A nanobody against an IS110-like transposase domain protein

An arginine stands on one strand of the site studied here, offering a positive charge and hydrogen-bond donors beside a patch of nonpolar side chains. It belongs to the target, a transposase IS110-like N-terminal domain-containing protein from Actinomycetes. The binder was a nanobody of 125 residues. Computation, not experiment, supplied every structure and every judgment of whether a change strengthened, weakened or maintained binding.

Target sequence: MFYVGIDVHRKRSQVAVIDQDGQVLANRNVPNGVEPILKVIGGLPPGTPAASGAAYGTSWLVELLEDYGFAPHLVHPSRCKVIASARLKNDKAGAAILGQLLRADLLPEA

Starting nanobody: QVQLQESGGGLVQAGGSLRLSCAASGGTDSIDMMGWFRQAPGKEREFVAASLWIADKTYYADSVRGRFTISRDNAKNTVYLEMNSLKPEDTAVYYCAAREGFSPDYSDPEEYDFWGQGTQVTVSS

Folding the sequences together gives this model.
């Protein structure tokens, strides 16, 4: 079982892949877009859950995730101090915390 | 574009050891998984070992488990295959392979995007 965390920024996204034991298998910064995101997560099984912020302008990501068989889970980062703090630390922490909260079934979904 | 160059192959007697190296260059920031495959004459290419780039996870074919060790040096963008207790059936061309992104299907050669040219390993009795 794998879990994806995607922290979307203006032009780029940080994408983390986490296994069921919480180990980070990949954590990369990529341009926004279908192909760059799929280069990181495209090898994962159908139904893989993916967490992302429900921030402005993320409908393209939800469509991408659904079109390619992922299960999107959205969160408002401003309503979760742990997510907000990790995002302020650095991009890798922001993407990783989304995946880790999803794995632990602790994601405060919108 | 990612380029892979194997080295370290050669002729060795049964029971001997060899260490293969695979140096990666050109856009290696995108690599999350590397592996070794081998192909003997008249046989299909088969999985030997794989390693994740950032996680401390390694995988082995049953036929080499306990005899071969995959390791990596991220500073040199290099992966190694230490082959001990070599047998004549280990004779093959050994290929290094790399993948952008992670895949749980690490033993499937179709999951790998980049391939080296191969290095010959010959184990004599």
């Amino acid at each position: 079982m794998f879990y994806v965390g995607i922290d979307v920024h203006r032009k780029r996204s940080q994408v983390a892949v986490i296994d069921q034991d919480g180990q980070v298998l990949a954590n990369r910064n990529v341009p926004n877009g279908v192909e760059p995101i799929l280069k990181v997560i495209g090898g994962l099984p159908p139904g893989t859950p993916a967490a992302s912020g429900a921030a402005y302008g993320t409908s393209w990501l939800v469509e991408l995730l659904e079109d390619y068989g992922f299960a999107p889970h959205l969160v408002h980062p401003s309503r979760c101090k742990v997510i907000a703090s990790a995002r302020l630390k650095n991009d890798k922490a922001g993407a990783a915390i989304l995946g880790q909260l999803l794995r632990a079934d602790l994601l405060p979904e919108a | 574009q990612v380029q892979l160059q194997e080295s370290g192959g050669g002729l060795v007697q049964a029971g001997g050891s060899l260490r293969l190296s695979c140096a990666a260059s050109g856009g290696t920031d995108s690599i999350d998984m590397m592996g070794w495959f081998r192909q003997a004459p008249g046989k299909e290419r088969e999985f030997v070992a794989a390693s994740l780039w950032i996680a401390d996870k390694t995988y082995y074919a049953d036929s080499v488990r306990g005899r071969f060790t995959i390791s990596r040096d991220n500073a040199k963008n290099t992966v190694y295959l230490e082959m001990n207790s070599l047998k004549p059936e280990d004779t093959a061309v050994y290929y290094c392979a790399a993948r952008e992104g992670f895949s749980p299907d690490y033993s499937d050669p179709e999951e790998y995007d980049f391939w080296g040219q191969g290095t010959q390993v010959t184990v004599s009795s």

Residues are numbered sequentially along each chain, not by an antibody scheme. The arginine is target R28. In the starting model it formed a salt bridge with binder D32 and a hydrogen bond with the backbone of binder S30, both in CDR1. In CDR2, L52, I54, A55 and K57 gathered around target Q23 to A26, and K57 paired with target D19. In CDR3, E100 paired with target K39, F102 lay against target F2, L25 and L44, and P104 met target F2 and P45. Every replacement was made in the binder, on the best design so far.

The predicted effect of G101→K on binding, judged against the starting design, was a large reduction. This CDR3 glycine had only grazed target R28, K39 and V40, and the mutant could not be placed on the target with confidence. A long, positive side chain may have been both crowded and repelled between two basic residues.

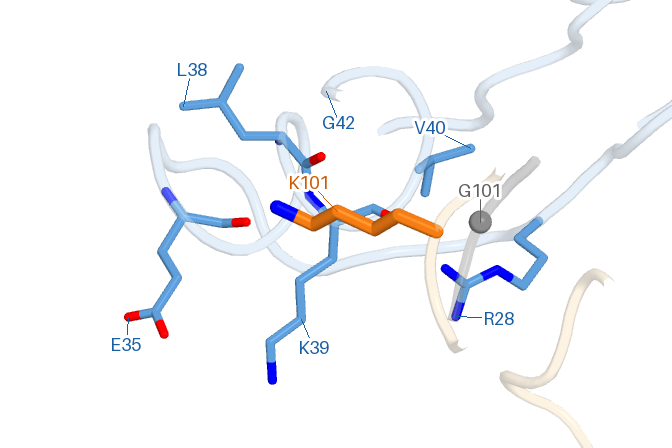
G101→K laid onto the earlier pose near target R28, K39 and V40, with the old side chain gray, the new one orange and target residues blue. Throughout, dashed lines are the polar contacts of just the one model drawn; the description keeps to bonds found in a majority of the models.

Grafting I54→Q onto the starting design loosened its predicted grip. In CDR2, isoleucine had rested on target V24, L25 and A26, whereas glutamine only brushed L25. A flexible polar side chain was probably a poor cover for this nonpolar stretch.

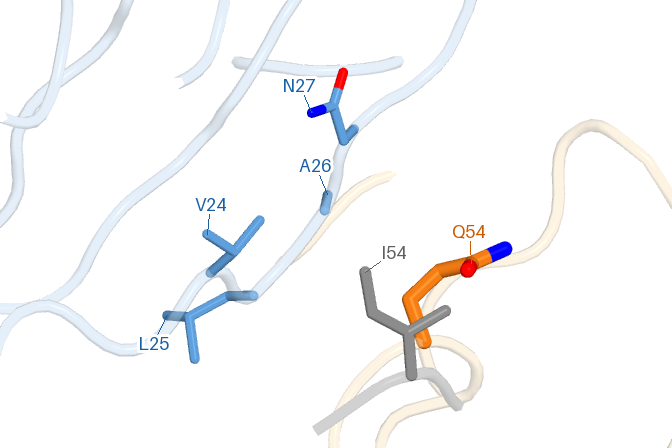
I54→Q beside target V24, L25 and A26.

With mutant D32→N, predicted binding was greatly diminished. The CDR1 aspartate had formed the salt bridge to target R28, and with asparagine no reliable pose emerged. The two side chains are nearly the same shape, so the negative charge was most likely what mattered.

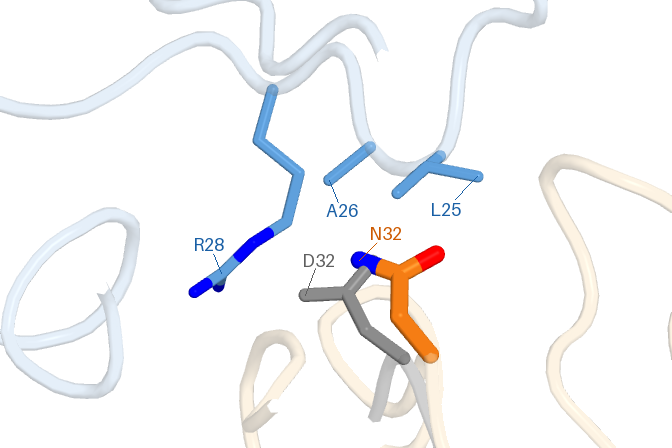
D32→N laid onto the earlier pose near target A26 and R28.

The joint effect of D29→E in CDR1 with E100→L and F102→Y in CDR3 was a steep fall in predicted binding. D29 had scarcely reached target R28, E100 had paired with K39, and F102 had lain on F2, L25 and L44. The mutant's placement was uncertain. Losing the salt bridge is a plausible cause, but the three replacements could not be separated here.

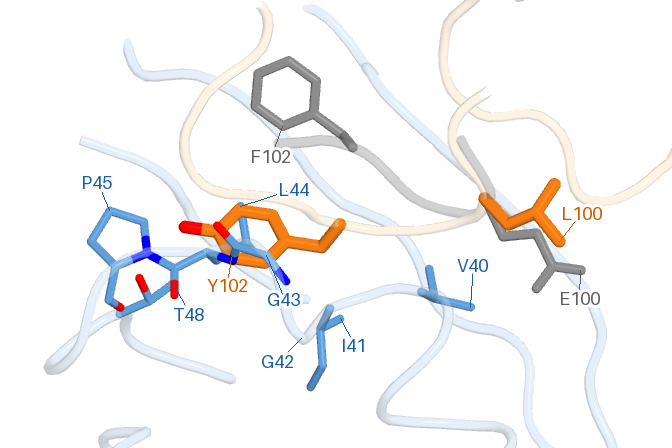
F102→Y and E100→L laid onto the earlier pose near target V40, G43, L44 and P45.

Introducing F102→A greatly loosened the modelled grip. The ring had spanned target F2, L25 and L44, and the alanine mutant found no dependable pose. A methyl group presumably left most of that hydrophobic surface uncovered.

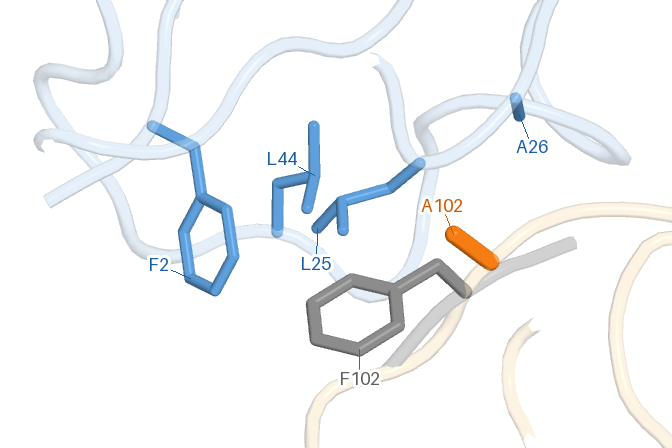
F102→A with target F2, L25 and L44.

With mutant D105→R, predicted binding was enhanced, and this became the best design so far. The CDR3 aspartate had made no lasting contact, whereas arginine hydrogen-bonded to the backbone of target G43. Its length and donor groups suit an exposed loop carbonyl, although removing the negative charge may also have helped.

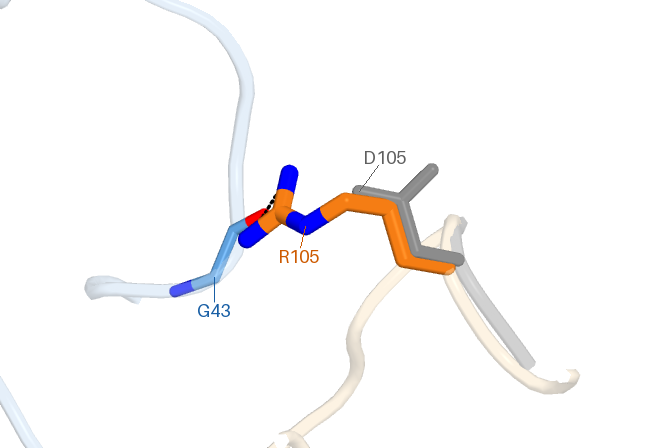
D105→R near target G43.

The computed effect of I54→F, judged against that new design, was a reduction. Phenylalanine gave up the packing on target V24, L25 and A26 and only skimmed R28. The backbone hydrogen bond to R28 shifted from binder S30 to D29, and binder A55 left target Q23. Since both glutamine and phenylalanine fell short, the position seemed to need the right shape as well as nonpolar character.

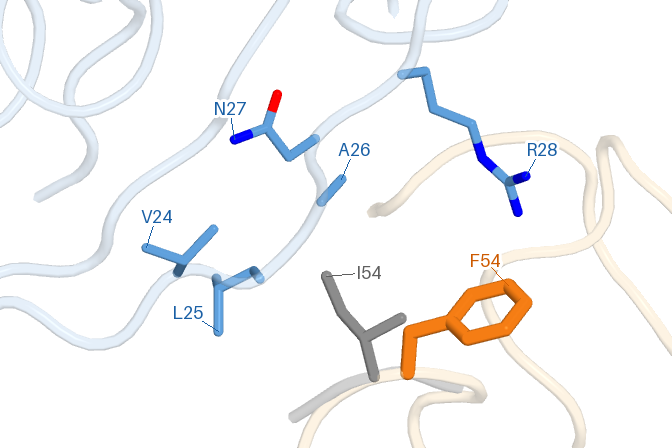
I54→F beside the target strand from V24 to R28.

Adding S103→F sharply weakened the predicted hold on the target. This CDR3 serine had lightly touched target G43, and the mutant had no trustworthy pose. There may have been too little room for a ring so near the target's backbone.

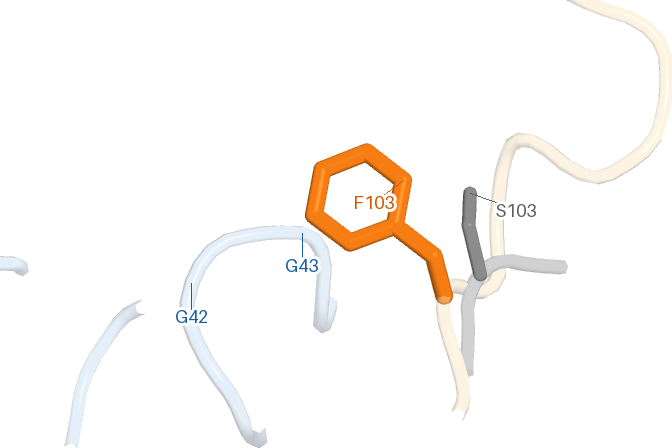
S103→F near target G42 and G43.

Mutant R99→N was also predicted to bind far less well. The CDR3 arginine had made only glancing contact with target G42 and G43, yet without it the binder could not be confidently placed. The contacts do not explain this; R99 may have supported the shape of its own loop.

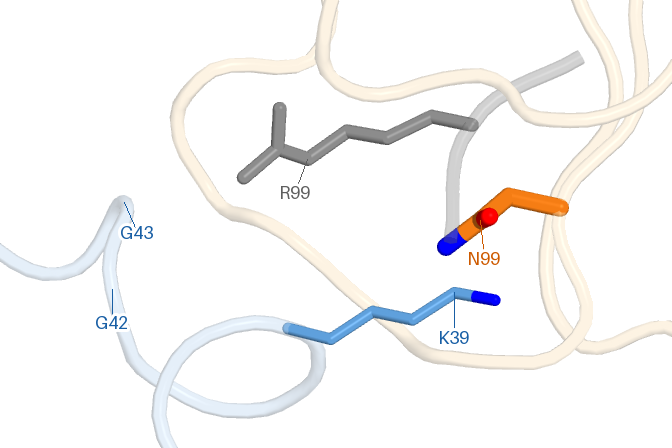
R99→N near target K39, G42 and G43.

The predicted effect of P104→V was an improvement, and the replacement was carried forward with R105. In the best design so far, this CDR3 proline had packed only on target F2. Valine reached both F2 and P45 and formed a backbone-to-backbone hydrogen bond with G43. Proline has no amide hydrogen to donate, so freeing that group was a likely source of the gain.

The surroundings adjusted too. Binder S103 settled on G43 and the backbone of D29 bonded to target R28, while A55 and K57 left target Q23 and R105 lost its bond to G43.

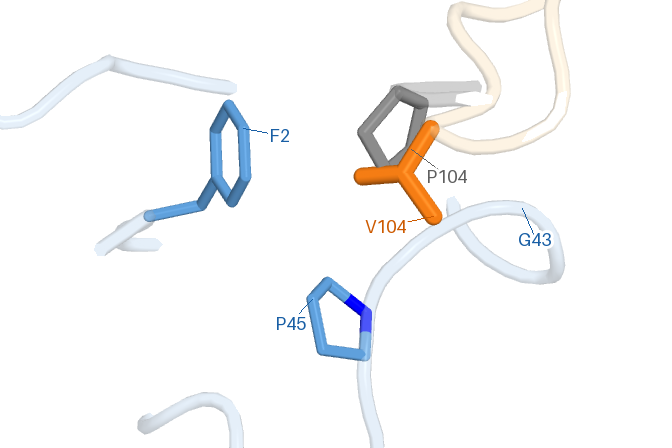
P104→V with target F2, G43 and P45.

Grafting L52→F onto this design loosened its predicted grip considerably. The CDR2 leucine had rested on target L25, but phenylalanine kept no stable contact, and a new hydrogen bond from the backbone of binder D56 to target Q23 did not compensate. The ring was probably too bulky to sit where leucine had.

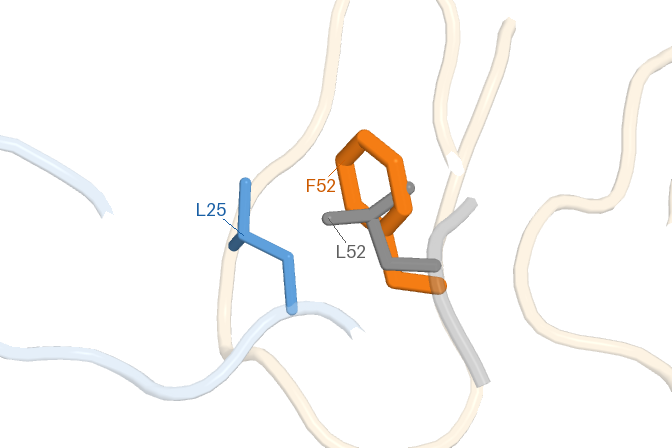
L52→F beside target L25.

With mutant F102→H, computed binding was severely diminished. Phenylalanine had covered target F2, L25 and L44, whereas histidine yielded no convincing pose. Histidine is aromatic too, but its smaller, more polar ring apparently could not stand in on this hydrophobic patch.

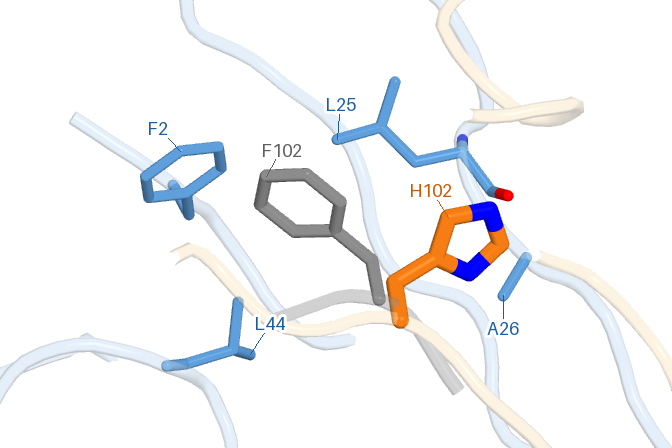
F102→H laid onto the earlier pose near target F2, L25 and L44.

The predicted effect of S103→T was roughly neutral, and serine stayed for the time being. Threonine packed on target G43 just as serine had, while binder D32 lost a contact with target A26. The position evidently had room for an extra methyl group, though seemingly not for a ring.

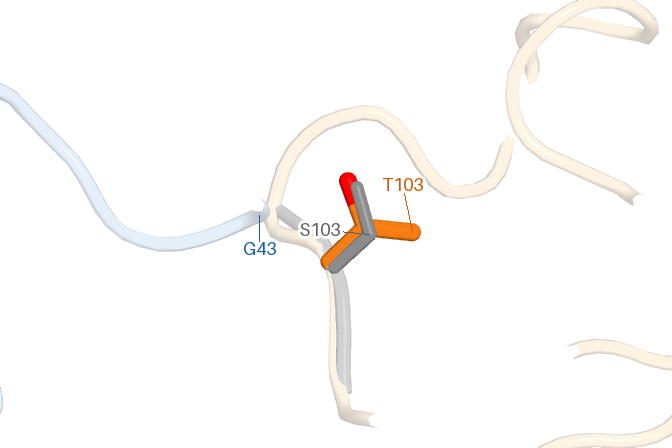
S103→T beside target G43.

Grafting I31→R, L52→V and S103→T together onto the best design so far improved its predicted grip, and all three were kept. In CDR1, I31 had grazed target R28, and the new arginine made no persistent contact. V52 still packed on target L25, and T103 on G43. Elsewhere, the backbone of binder T28 took over from S30 in bonding to R28, D29 packed on R28, E100 gained target V40, and A55 left L25.

Threonine alone had been neutral, which points toward the other two replacements or the combination. Neither was tested alone, so neither can take the credit.

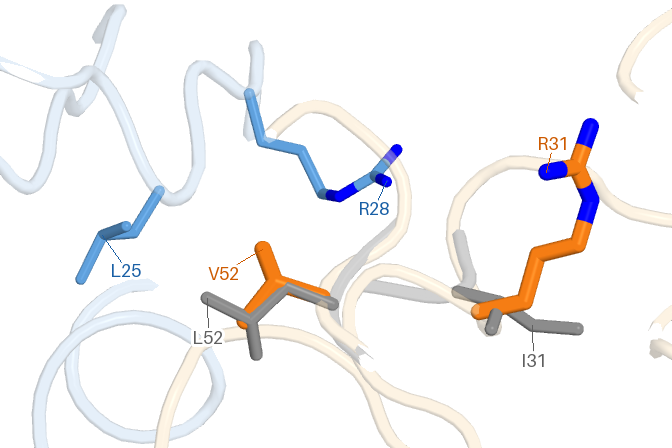
L52→V and I31→R with target L25 and R28.

With the mutant combining I54→V, R99→K and G101→N, predicted binding was greatly diminished. Of the target residues under I54, valine kept L25 but lost V24 and A26. K99 lost the arginine's faint contacts with target K39 and G43. N101, unlike glycine, hydrogen-bonded to target R28 and the backbone of K39, and packed on K39 and V40.

Binder K57 gained a salt bridge to target D21, while E100 traded packing on K39 for a salt bridge and bonded to R28 through its backbone. Binder T28 lost its bond to R28, and D29 its packing there. The cause could not be pinned on one replacement, but new polar contacts clearly did not guarantee a better prediction.

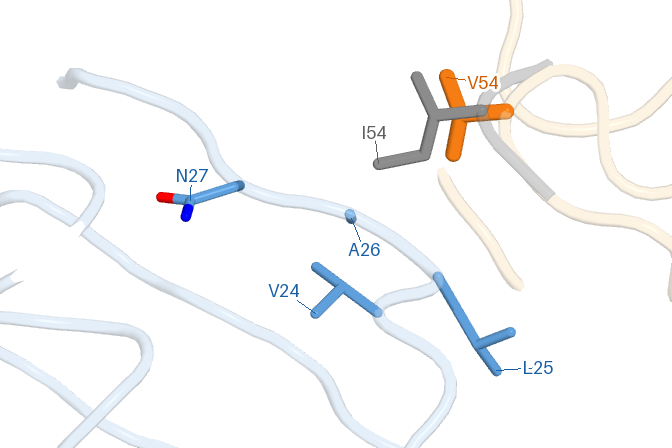
I54→V beside target V24, L25 and A26.

The computed effect of F102→L was a large reduction. Leucine kept target L25 and reached V17, but lost F2 and L44. Binder A55 regained target Q23, while T28 lost its bond to R28 and E100 its contact with V40. Hydrophobicity alone appeared insufficient, probably because a broad, flat ring was needed to span the patch.

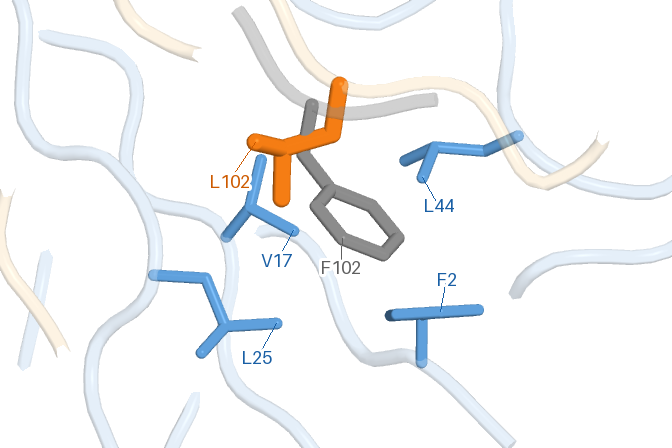
F102→L with target F2, V17, L25 and L44.

Introducing S30→N left the predicted grip essentially unchanged, and it was not kept. Both side chains sat at the fringe of target R28. With binder T28 and D29 now making the backbone bonds from CDR1, this small polar exchange probably had little to disturb.

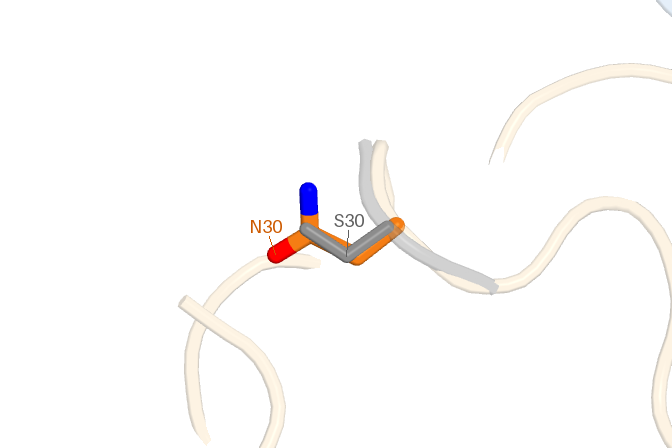
S30→N, with no target residue close enough to be drawn.

With the mutant combining D29→V, T103→I and D113→A, predicted binding fell steeply. D29 had packed on target R28 and bonded to it through its backbone, T103 had rested on G43, and D113 in CDR3 had no regular contact. No pose could be trusted afterward. Losing an acid near R28 or crowding G43 might have been responsible, but neither was isolated.

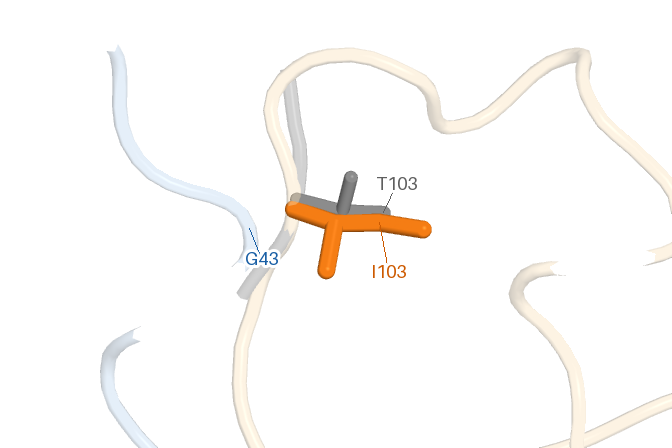
T103→I laid onto the earlier pose near target G43.

The predicted effect of F102→Y on its own was about neutral, and phenylalanine was retained. Tyrosine kept the packing on target F2, L25 and L44, consistent with a need for a six-membered aromatic ring. This suggests that D29→E or E100→L lay behind the loss in the earlier triple mutant, although that one was built on a different design.

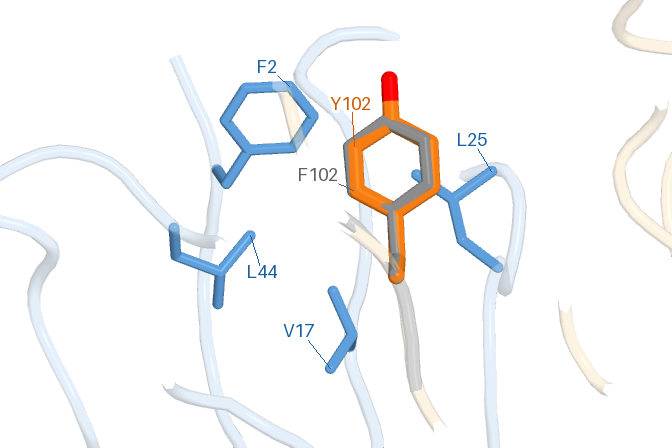
F102→Y with target F2, V17, L25 and L44.

The best design overall carried I31→R, L52→V, S103→T, P104→V and D105→R. It was predicted to bind far better than the starting nanobody, and its interface was modelled with confidence.

Final nanobody: QVQLQESGGGLVQAGGSLRLSCAASGGTDSRDMMGWFRQAPGKEREFVAASVWIADKTYYADSVRGRFTISRDNAKNTVYLEMNSLKPEDTAVYYCAAREGFTVRYSDPEEYDFWGQGTQVTVSS

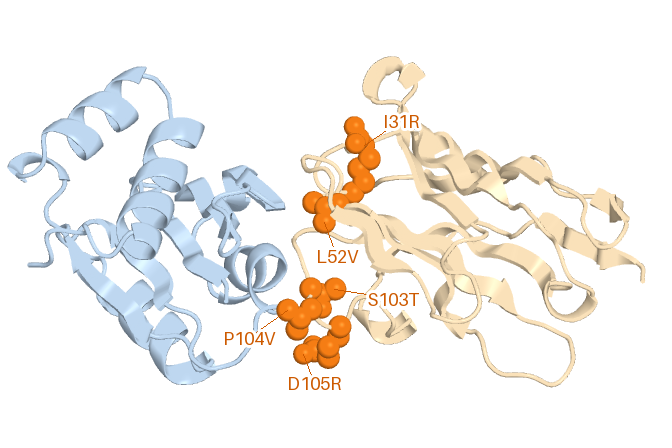
The final complex, with the target pale blue, the binder pale orange and the side chains that differ from the start as orange spheres.

For this target, the predictions favored covering F2, L25 and L44 with phenylalanine or tyrosine at binder position 102, and disfavored alanine, histidine and leucine there. Target R28 called for the charge of binder D32, accompanied by backbone hydrogen bonds from CDR1. Along target V24 to A26, the preferred side chains were aliphatic: isoleucine at binder 54 and leucine or valine at 52, with phenylalanine to be avoided at both and glutamine at 54. Binder K57 against target D19 and E100 against R28, K39 and V40 completed the interface, though neither was tested alone.

At the target loop around G43 and P45, the predictions favored a small serine or threonine at binder 103 and valine at 104, whose backbone could bond to G43. Arginine was preferred to aspartate at 105, even though its direct contact did not last. They also favored leaving binder R99 and G101 in place and keeping a bulky ring away from 103, since side chains that hardly met the target could still be costly to replace.